Q: What surface does the binder cover on this target, a ribbon-helix-helix CopG family protein from Dysgonomonas alginatilytica?

Target: MIKNTLEKLKPISIRVPKNLREDLVKYSQKNRRSLSSYCRILIEDNYSNFGKKHRYDKLLYKDEIFVPLSFTITETLKQKLINHIISFGRYHYNRVFFSDFIRKVLSDSSKE

Starting binder: SEKLKEMREDLRAFISDADNEKEIAKVARARAAAASSSSPSAQREVEIYQTIIDKLTELLRQFQQMLAEVEALLA

Predicted starting complex, target first:
């Protein structure tokens, strides 16, 4: 009986500091997961810990070289993330870009 | 060829970023539209988000054209 398991995965590509991408590759291997699965699970487990009072801007990563990071998420997760970002209440005034939010979640949540 | 592959991946990231921002703007516009029949400030938000959507739509078209050119050069 398949009720909630076959959601289509949607691609996401963001730019992240090179060292963060290297860490994510390393940690995913240590956890015996693909890079994509590791990133998705990290976001699923941690995104709700990040709110309107956090910093998300690229100055957090001053002087770092940025590289692409690609992974997949479910449409359900994507909608949760969008609704979460919009809930900060100041979208057009104090805008938090989707990629800035994701980068912050991955950066602060990644560990061995 | 390595520079072209790097450009391809960067363009894919820029396209993904613009797509996600467009989707956020559409959700925000829909929420503002639900309130707009009796609120001039909600109607102004609808207009702001529509402008954002239009600009992102054009930006996406430009990035996608650039990606197609890079992919053709890599073929």
């Amino acid at each position: 009986m398949i009720k909630n398991t076959l959601e289509k995965l949607k691609p996401i590509s963001i730019r992240v500091p090179k060292n963060l991408r290297e860490d994510l590759v390393k940690y995913s291997q240590k956890n015996r997961r693909s890079l994509s699965s590791y990133c998705r699970i990290l976001i699923e487990d941690n995104y709700s810990n990040f709110g309107k009072k956090h910093r998300y801007d690229k100055l957090l990563y001053k002087d770092e070289i940025f590289v692409p990071l690609s992974f997949t998420i479910t449409e359900t997760l994507k909608q949760k993330l969008i609704n979460h970002i919009i809930s900060f209440g100041r979208y057009h005034y104090n805008r938090v870009f989707f990629s800035d939010f994701i980068r912050k979640v991955l950066s602060d949540s990644s560990k061995e | 060829s390595e520079k072209l592959k790097e450009m391809r991946e960067d363009l894919r990231a820029f396209i993904s970023d613009a797509d996600n921002e467009k989707e956020i703007a559409k959700v925000a516009r829909a929420r503002a539209a639900a309130a707009s029949s009796s609120s001039p400030s909600a109607q102004r938000e609808v207009e702001i988000y529509q402008t954002i959507i239009d600009k992102l739509t054009e930006l996406l078209r430009q990035f996608q054209q650039m990606l197609a050119e890079v992919e053709a050069l890599l073929a």

A: It covers a strand carrying Ser13 and Arg15, a helical face with Lys78, Ile82 and Ile86, and a loop region around Arg95 and Phe97. The binder's first helix makes most of the contacts, and its second reaches the loop. All structures and outcomes here are computed, with no experiment behind them.

Q: Each mutant is compared with the template, the best binder so far. What does leucine 56 to tyrosine do?

A: The modelled interface improves. Leucine, on the second helix, has no stable contact, whereas tyrosine hydrogen-bonds to target Arg95. That plausibly outweighs the loss of binder Asp17's bond to target Ser99. This becomes the template.

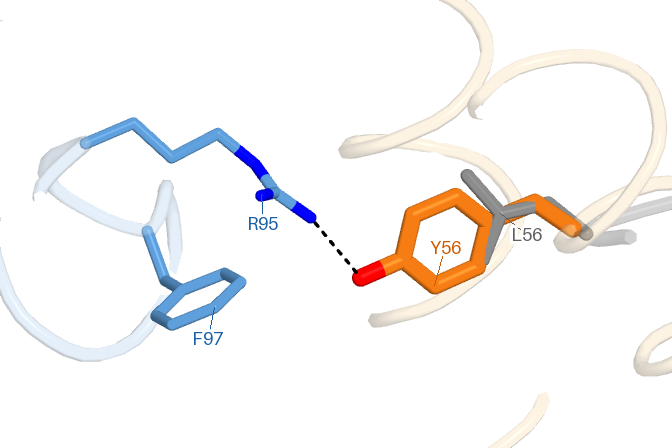
Leucine 56 to tyrosine near Arg95 and Phe97, with the old side chain gray, the new one orange and target residues blue. Only one of the repeated predictions is pictured each time, with dashes for its possible hydrogen bonds; only those that persist from model to model count as bonds in the text.

Q: What about isoleucine 52 to glutamate with tyrosine 56 to glutamate?

A: Predicted affinity increases. Ile52 only grazes the target, but both glutamates form salt bridges with its Arg95, and binder Glu21 gains one with target Arg90. Negative charge seems to suit this basic loop, though the pair shares the credit. Both are kept.

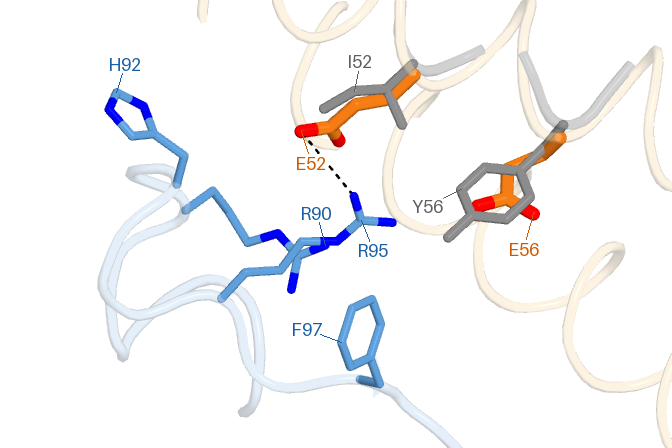
Isoleucine 52 and tyrosine 56 to glutamate, near target Arg90, His92 and Arg95.

Q: And aspartate 17 to tyrosine, on the first helix?

A: This mutant is predicted to bind far worse. Aspartate lightly brushes target Ser13, Ile14 and Ser99. Tyrosine rests against target Phe97, while binder Phe14 loses target Arg15, so the ring may displace the helix.

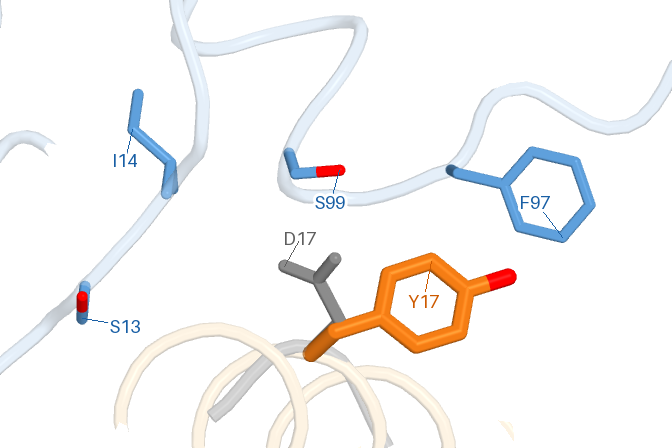
Aspartate 17 to tyrosine, near target Ser13, Phe97 and Ser99.

Q: How does aspartate 10 to threonine fare with glutamate 21 to arginine?

A: The modelled interface deteriorates sharply. Threonine gives up the salt bridge to target Arg15. Arginine still touches target Phe97, but loses the bridges to Arg90 and Arg95 and the hydrogen bond to Phe98's backbone. Removing acids from a basic surface is the likely cost, though either substitution could dominate.

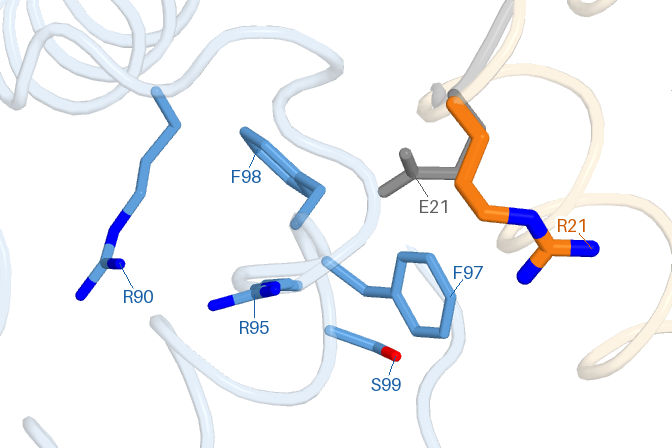
Glutamate 21 to arginine, near target Arg90, Arg95 and Phe98.

Q: What of aspartate 17 to asparagine with glutamate 21 to methionine?

A: The pair is predicted to be deleterious. Asparagine hydrogen-bonds to target Ser99, and methionine lies against target Phe97 and Phe98. These gains apparently cannot replace Glu21's salt bridges and backbone bond, although the two effects are not separated.

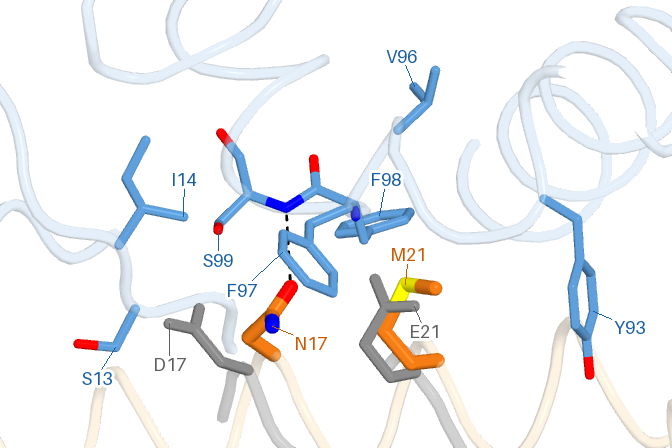
Glutamate 21 to methionine and aspartate 17 to asparagine, near target Phe97, Phe98 and Ser99.

Q: And aspartate 17 to histidine?

A: Predicted affinity decreases. Histidine touches target Phe97 and hydrogen-bonds to Ser99, making more contact than aspartate, so contacts alone do not explain it. As with tyrosine, a ring may fit poorly, or the negative charge may be missed.

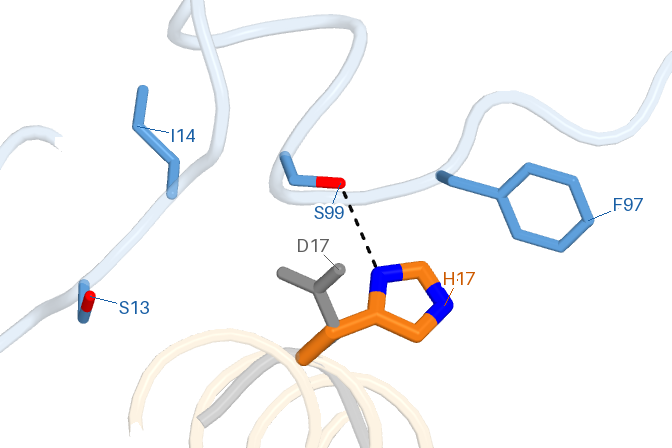
Aspartate 17 to histidine, near target Phe97 and Ser99.

Q: What happens with alanine 13 to leucine?

A: It is predicted to bind worse. Both side chains lie against target Ser13, Ile14 and Arg15, but binder Phe14 now loses Arg15. Leucine may be too bulky for this close approach to the strand.

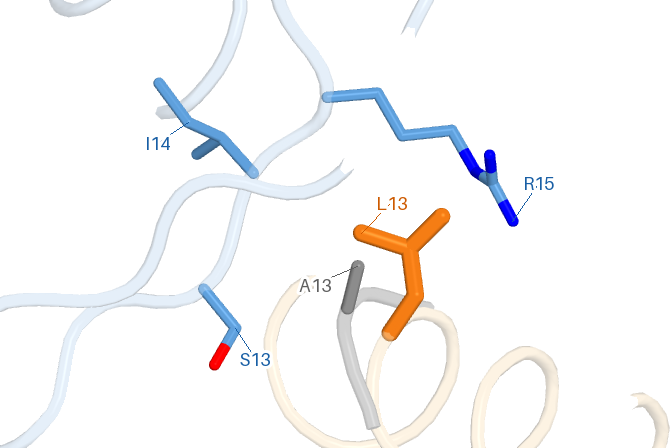
Alanine 13 to leucine, against target Ser13, Ile14 and Arg15.

Q: And asparagine 20 to methionine?

A: The substitution is predicted to be beneficial. Asparagine hydrogen-bonds to target Lys78 and touches Phe98. Methionine gives up the bond but nestles among Ile12, Lys78, Ile82 and Phe98, a largely hydrophobic pocket that its flexible chain probably fills better. It joins the template.

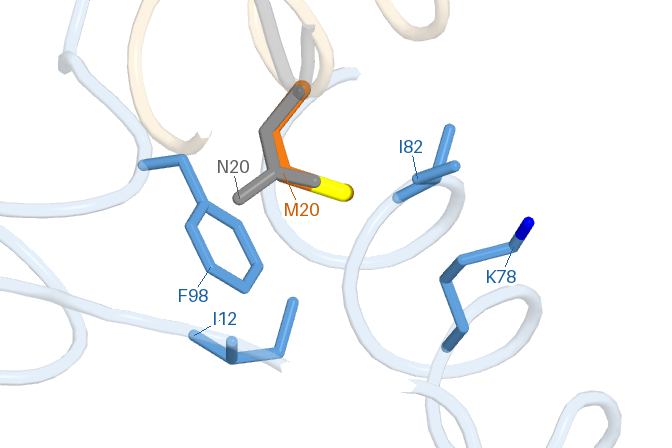
Asparagine 20 to methionine, among target Ile12, Lys78, Ile82 and Phe98.

Q: What does alanine 13 to valine do?

A: Predicted affinity is essentially unchanged. Valine keeps alanine's contacts with target Ser13 and Arg15 and adds Ile14. This modest enlargement seems tolerated, but the template retains alanine.

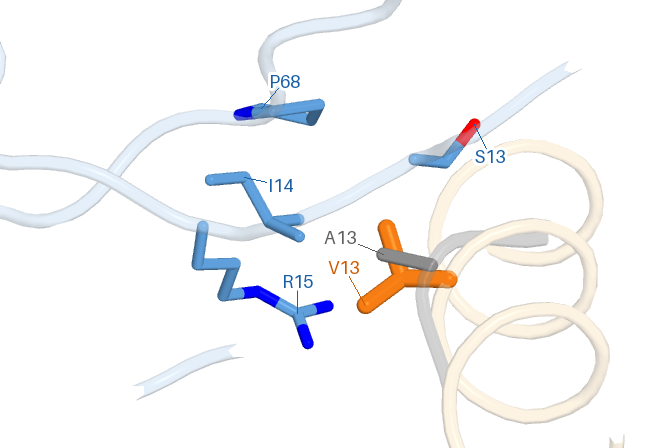
Alanine 13 to valine, beside target Ser13, Ile14 and Arg15.

Q: How about methionine 20 to aspartate?

A: Predicted affinity decreases steeply. Aspartate forms a salt bridge with target Lys78 and still touches Phe98, but loses Ile12 and Ile82. An ion pair appears poor compensation for putting charge in a hydrophobic pocket and leaving it underfilled.

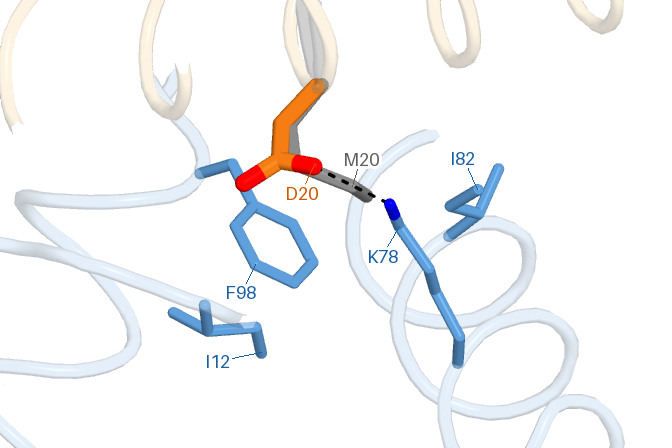
Methionine 20 to aspartate, among target Ile12, Lys78, Ile82 and Phe98.

Q: And alanine 13 to arginine with alanine 32 to lysine?

A: The modelled interface deteriorates. Arginine brings positive charge beside target Arg15, which loses its salt bridge to binder Asp10. Position 32 makes no lasting contact either way, so arginine is the likelier cause, though it is not isolated.

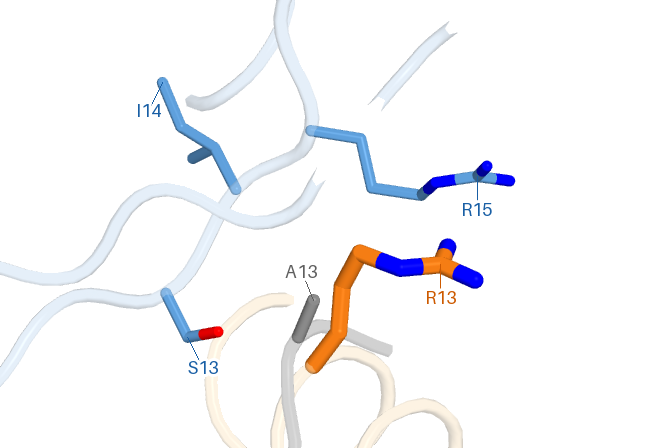
Alanine 13 to arginine, beside target Ser13, Ile14 and Arg15.

Q: What about glutamate 23 to aspartate?

A: It is predicted to be neutral. The shorter acid keeps the salt bridge to target Lys78, adds one to Lys10 and avoids the like charge of Glu75, but loses contact with Ile82. These changes may cancel, and glutamate stays.

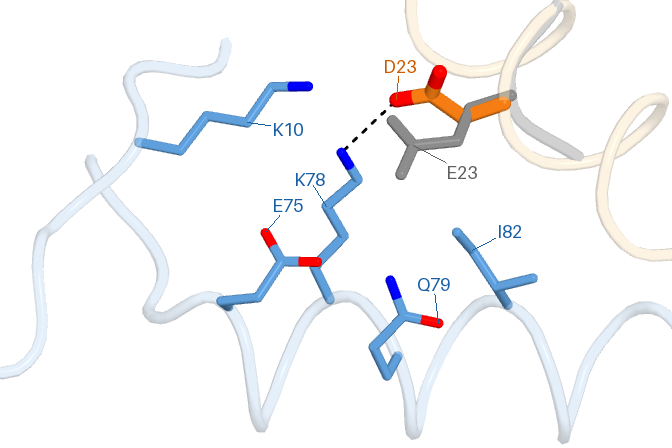
Glutamate 23 to aspartate, near target Lys10, Glu75, Lys78 and Ile82.

Q: And glutamate 56 back to tyrosine?

A: The mutant is predicted to bind about equally well. A hydrogen bond replaces the salt bridge to target Arg95. With binder Glu52 present, charge at 56 seems dispensable, suggesting that Glu52 mattered more in the earlier pair. The template keeps Glu56.

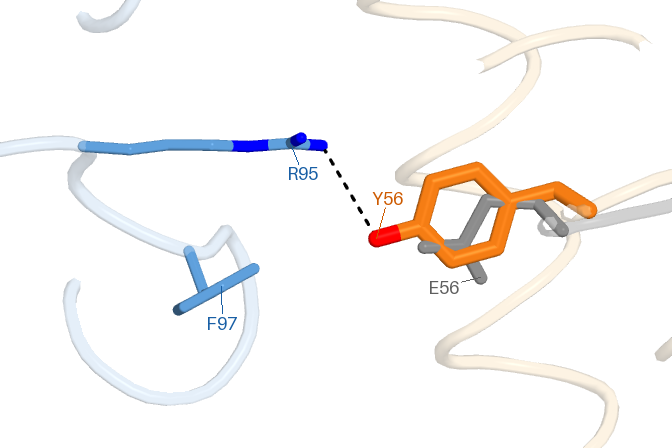
Glutamate 56 to tyrosine, near target Arg95 and Phe97.

Q: What does tyrosine 49 to asparagine do?

A: The modelled interface improves. In the template, this second-helix tyrosine hardly reaches target Arg90, whereas asparagine sits against it and forms a hydrogen bond. Binder Ala28 gains target Ile86 and Arg90, and binder Glu45 gains target Tyr91, though binder Arg31 loses Ile86. The smaller side chain may let the helices settle closer. It is carried forward.

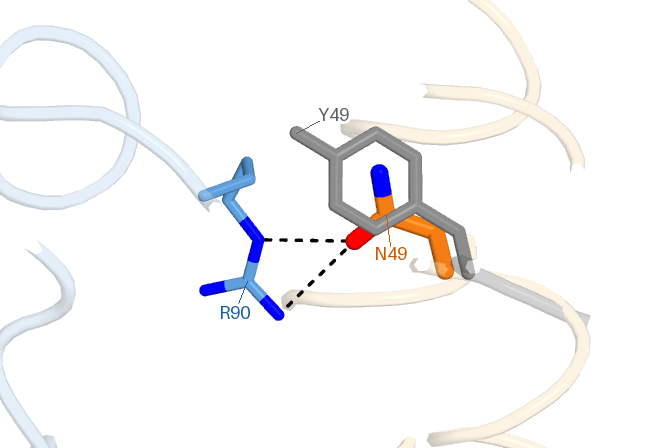
Tyrosine 49 to asparagine, beside target Arg90.

Q: How does alanine 13 to serine fare with alanine 25 to glycine?

A: Together they are predicted to be neutral. Serine keeps alanine's contacts and adds a hydrogen bond to target Ser13, while position 25 only skims target Arg90 either way. Glycine's tendency to loosen helices could mask a gain. Neither is kept.

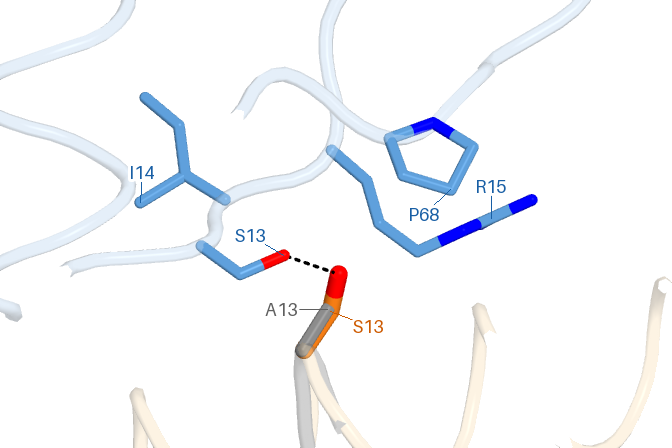
Alanine 13 to serine, beside target Ser13 and Arg15.

Q: And arginine 12 to serine?

A: Predicted affinity holds steady. Either side chain makes only glancing contact with target Ser13, so this position probably contributes little. The template is unchanged.

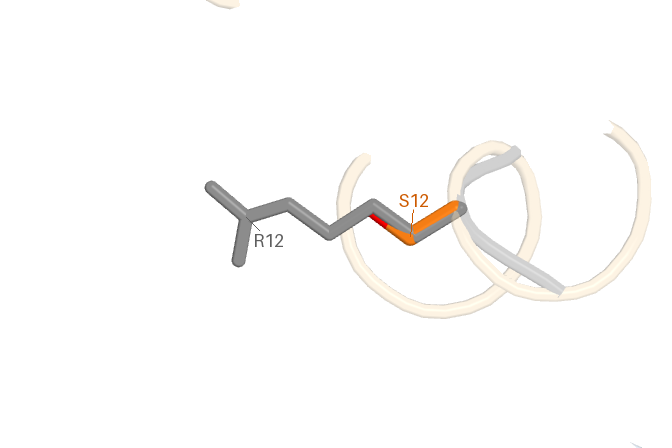
Arginine 12 to serine, with no target residue close enough to be drawn.

Q: What about methionine 20 to tyrosine?

A: This mutant is predicted to bind worse. Tyrosine keeps target Ile12, Lys78 and Phe98 and hydrogen-bonds to Pro11's backbone, but loses Ile82. Binder Glu23 also loses its bridge to Lys78, and binder Phe14 leaves target Arg15. The rigid ring probably fits the pocket less well.

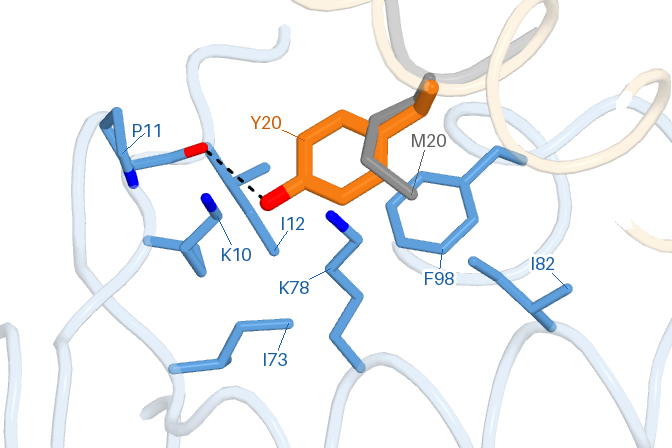
Methionine 20 to tyrosine, among target Pro11, Ile12, Lys78, Ile82 and Phe98.

Q: And aspartate 17 to glutamate?

A: The modelled interface is about as good as before. The longer acid reaches target Ile14 and Ser99 and hydrogen-bonds to Arg15's backbone, without a net gain. It preserves the charge and avoids a ring, which may explain the tolerance. Aspartate stays.

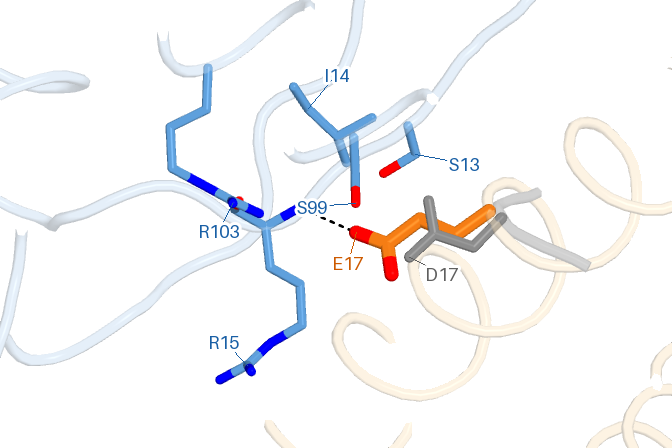
Aspartate 17 to glutamate, near target Ile14, Arg15 and Ser99.

Q: Which design is best overall?

A: The template with Met20, Asn49, Glu52 and Glu56, which is predicted to bind far better than the starting binder, with a confidently modelled interface.

Final binder: SEKLKEMREDLRAFISDADMEKEIAKVARARAAAASSSSPSAQREVEINQTEIDKETELLRQFQQMLAEVEALLA

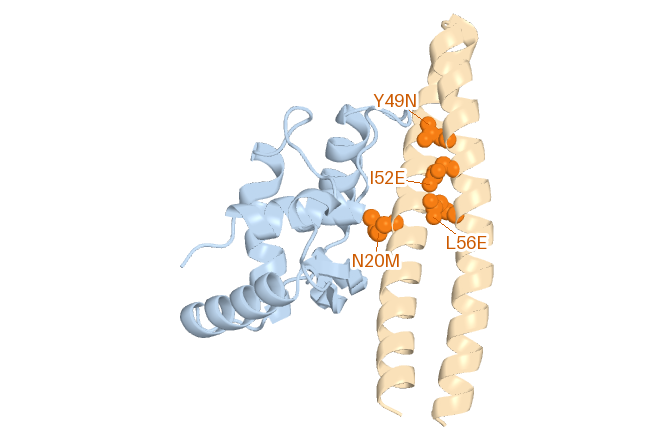
The final complex, with the target pale blue, the binder pale orange and side chains that differ from the start as orange spheres.

Q: So what does this target want from a binder?

A: The predictions favor a flexible hydrophobic side chain at binder position 20, with Ile24, Val27 and Ala28 extending the packing along the target's Ile82 and Ile86. Around that core they favor acids facing the target's basic residues: Asp10 at Arg15, Glu23 or Asp23 at Lys78, and Glu52 at Arg95.

Binder Glu21 also seems worth keeping, although in the final model it retains its Phe97 contact and Phe98 backbone bond without the salt bridges. Position 49 favors a small polar partner for target Arg90. Position 56 accepts glutamate or tyrosine and has no steady contact in the final model.

The predictions favor keeping binder position 13 small and 17 acidic. They argue against long side chains at 13, rings at 17, aspartate or tyrosine at 20, and added positive charge beside the target's arginines.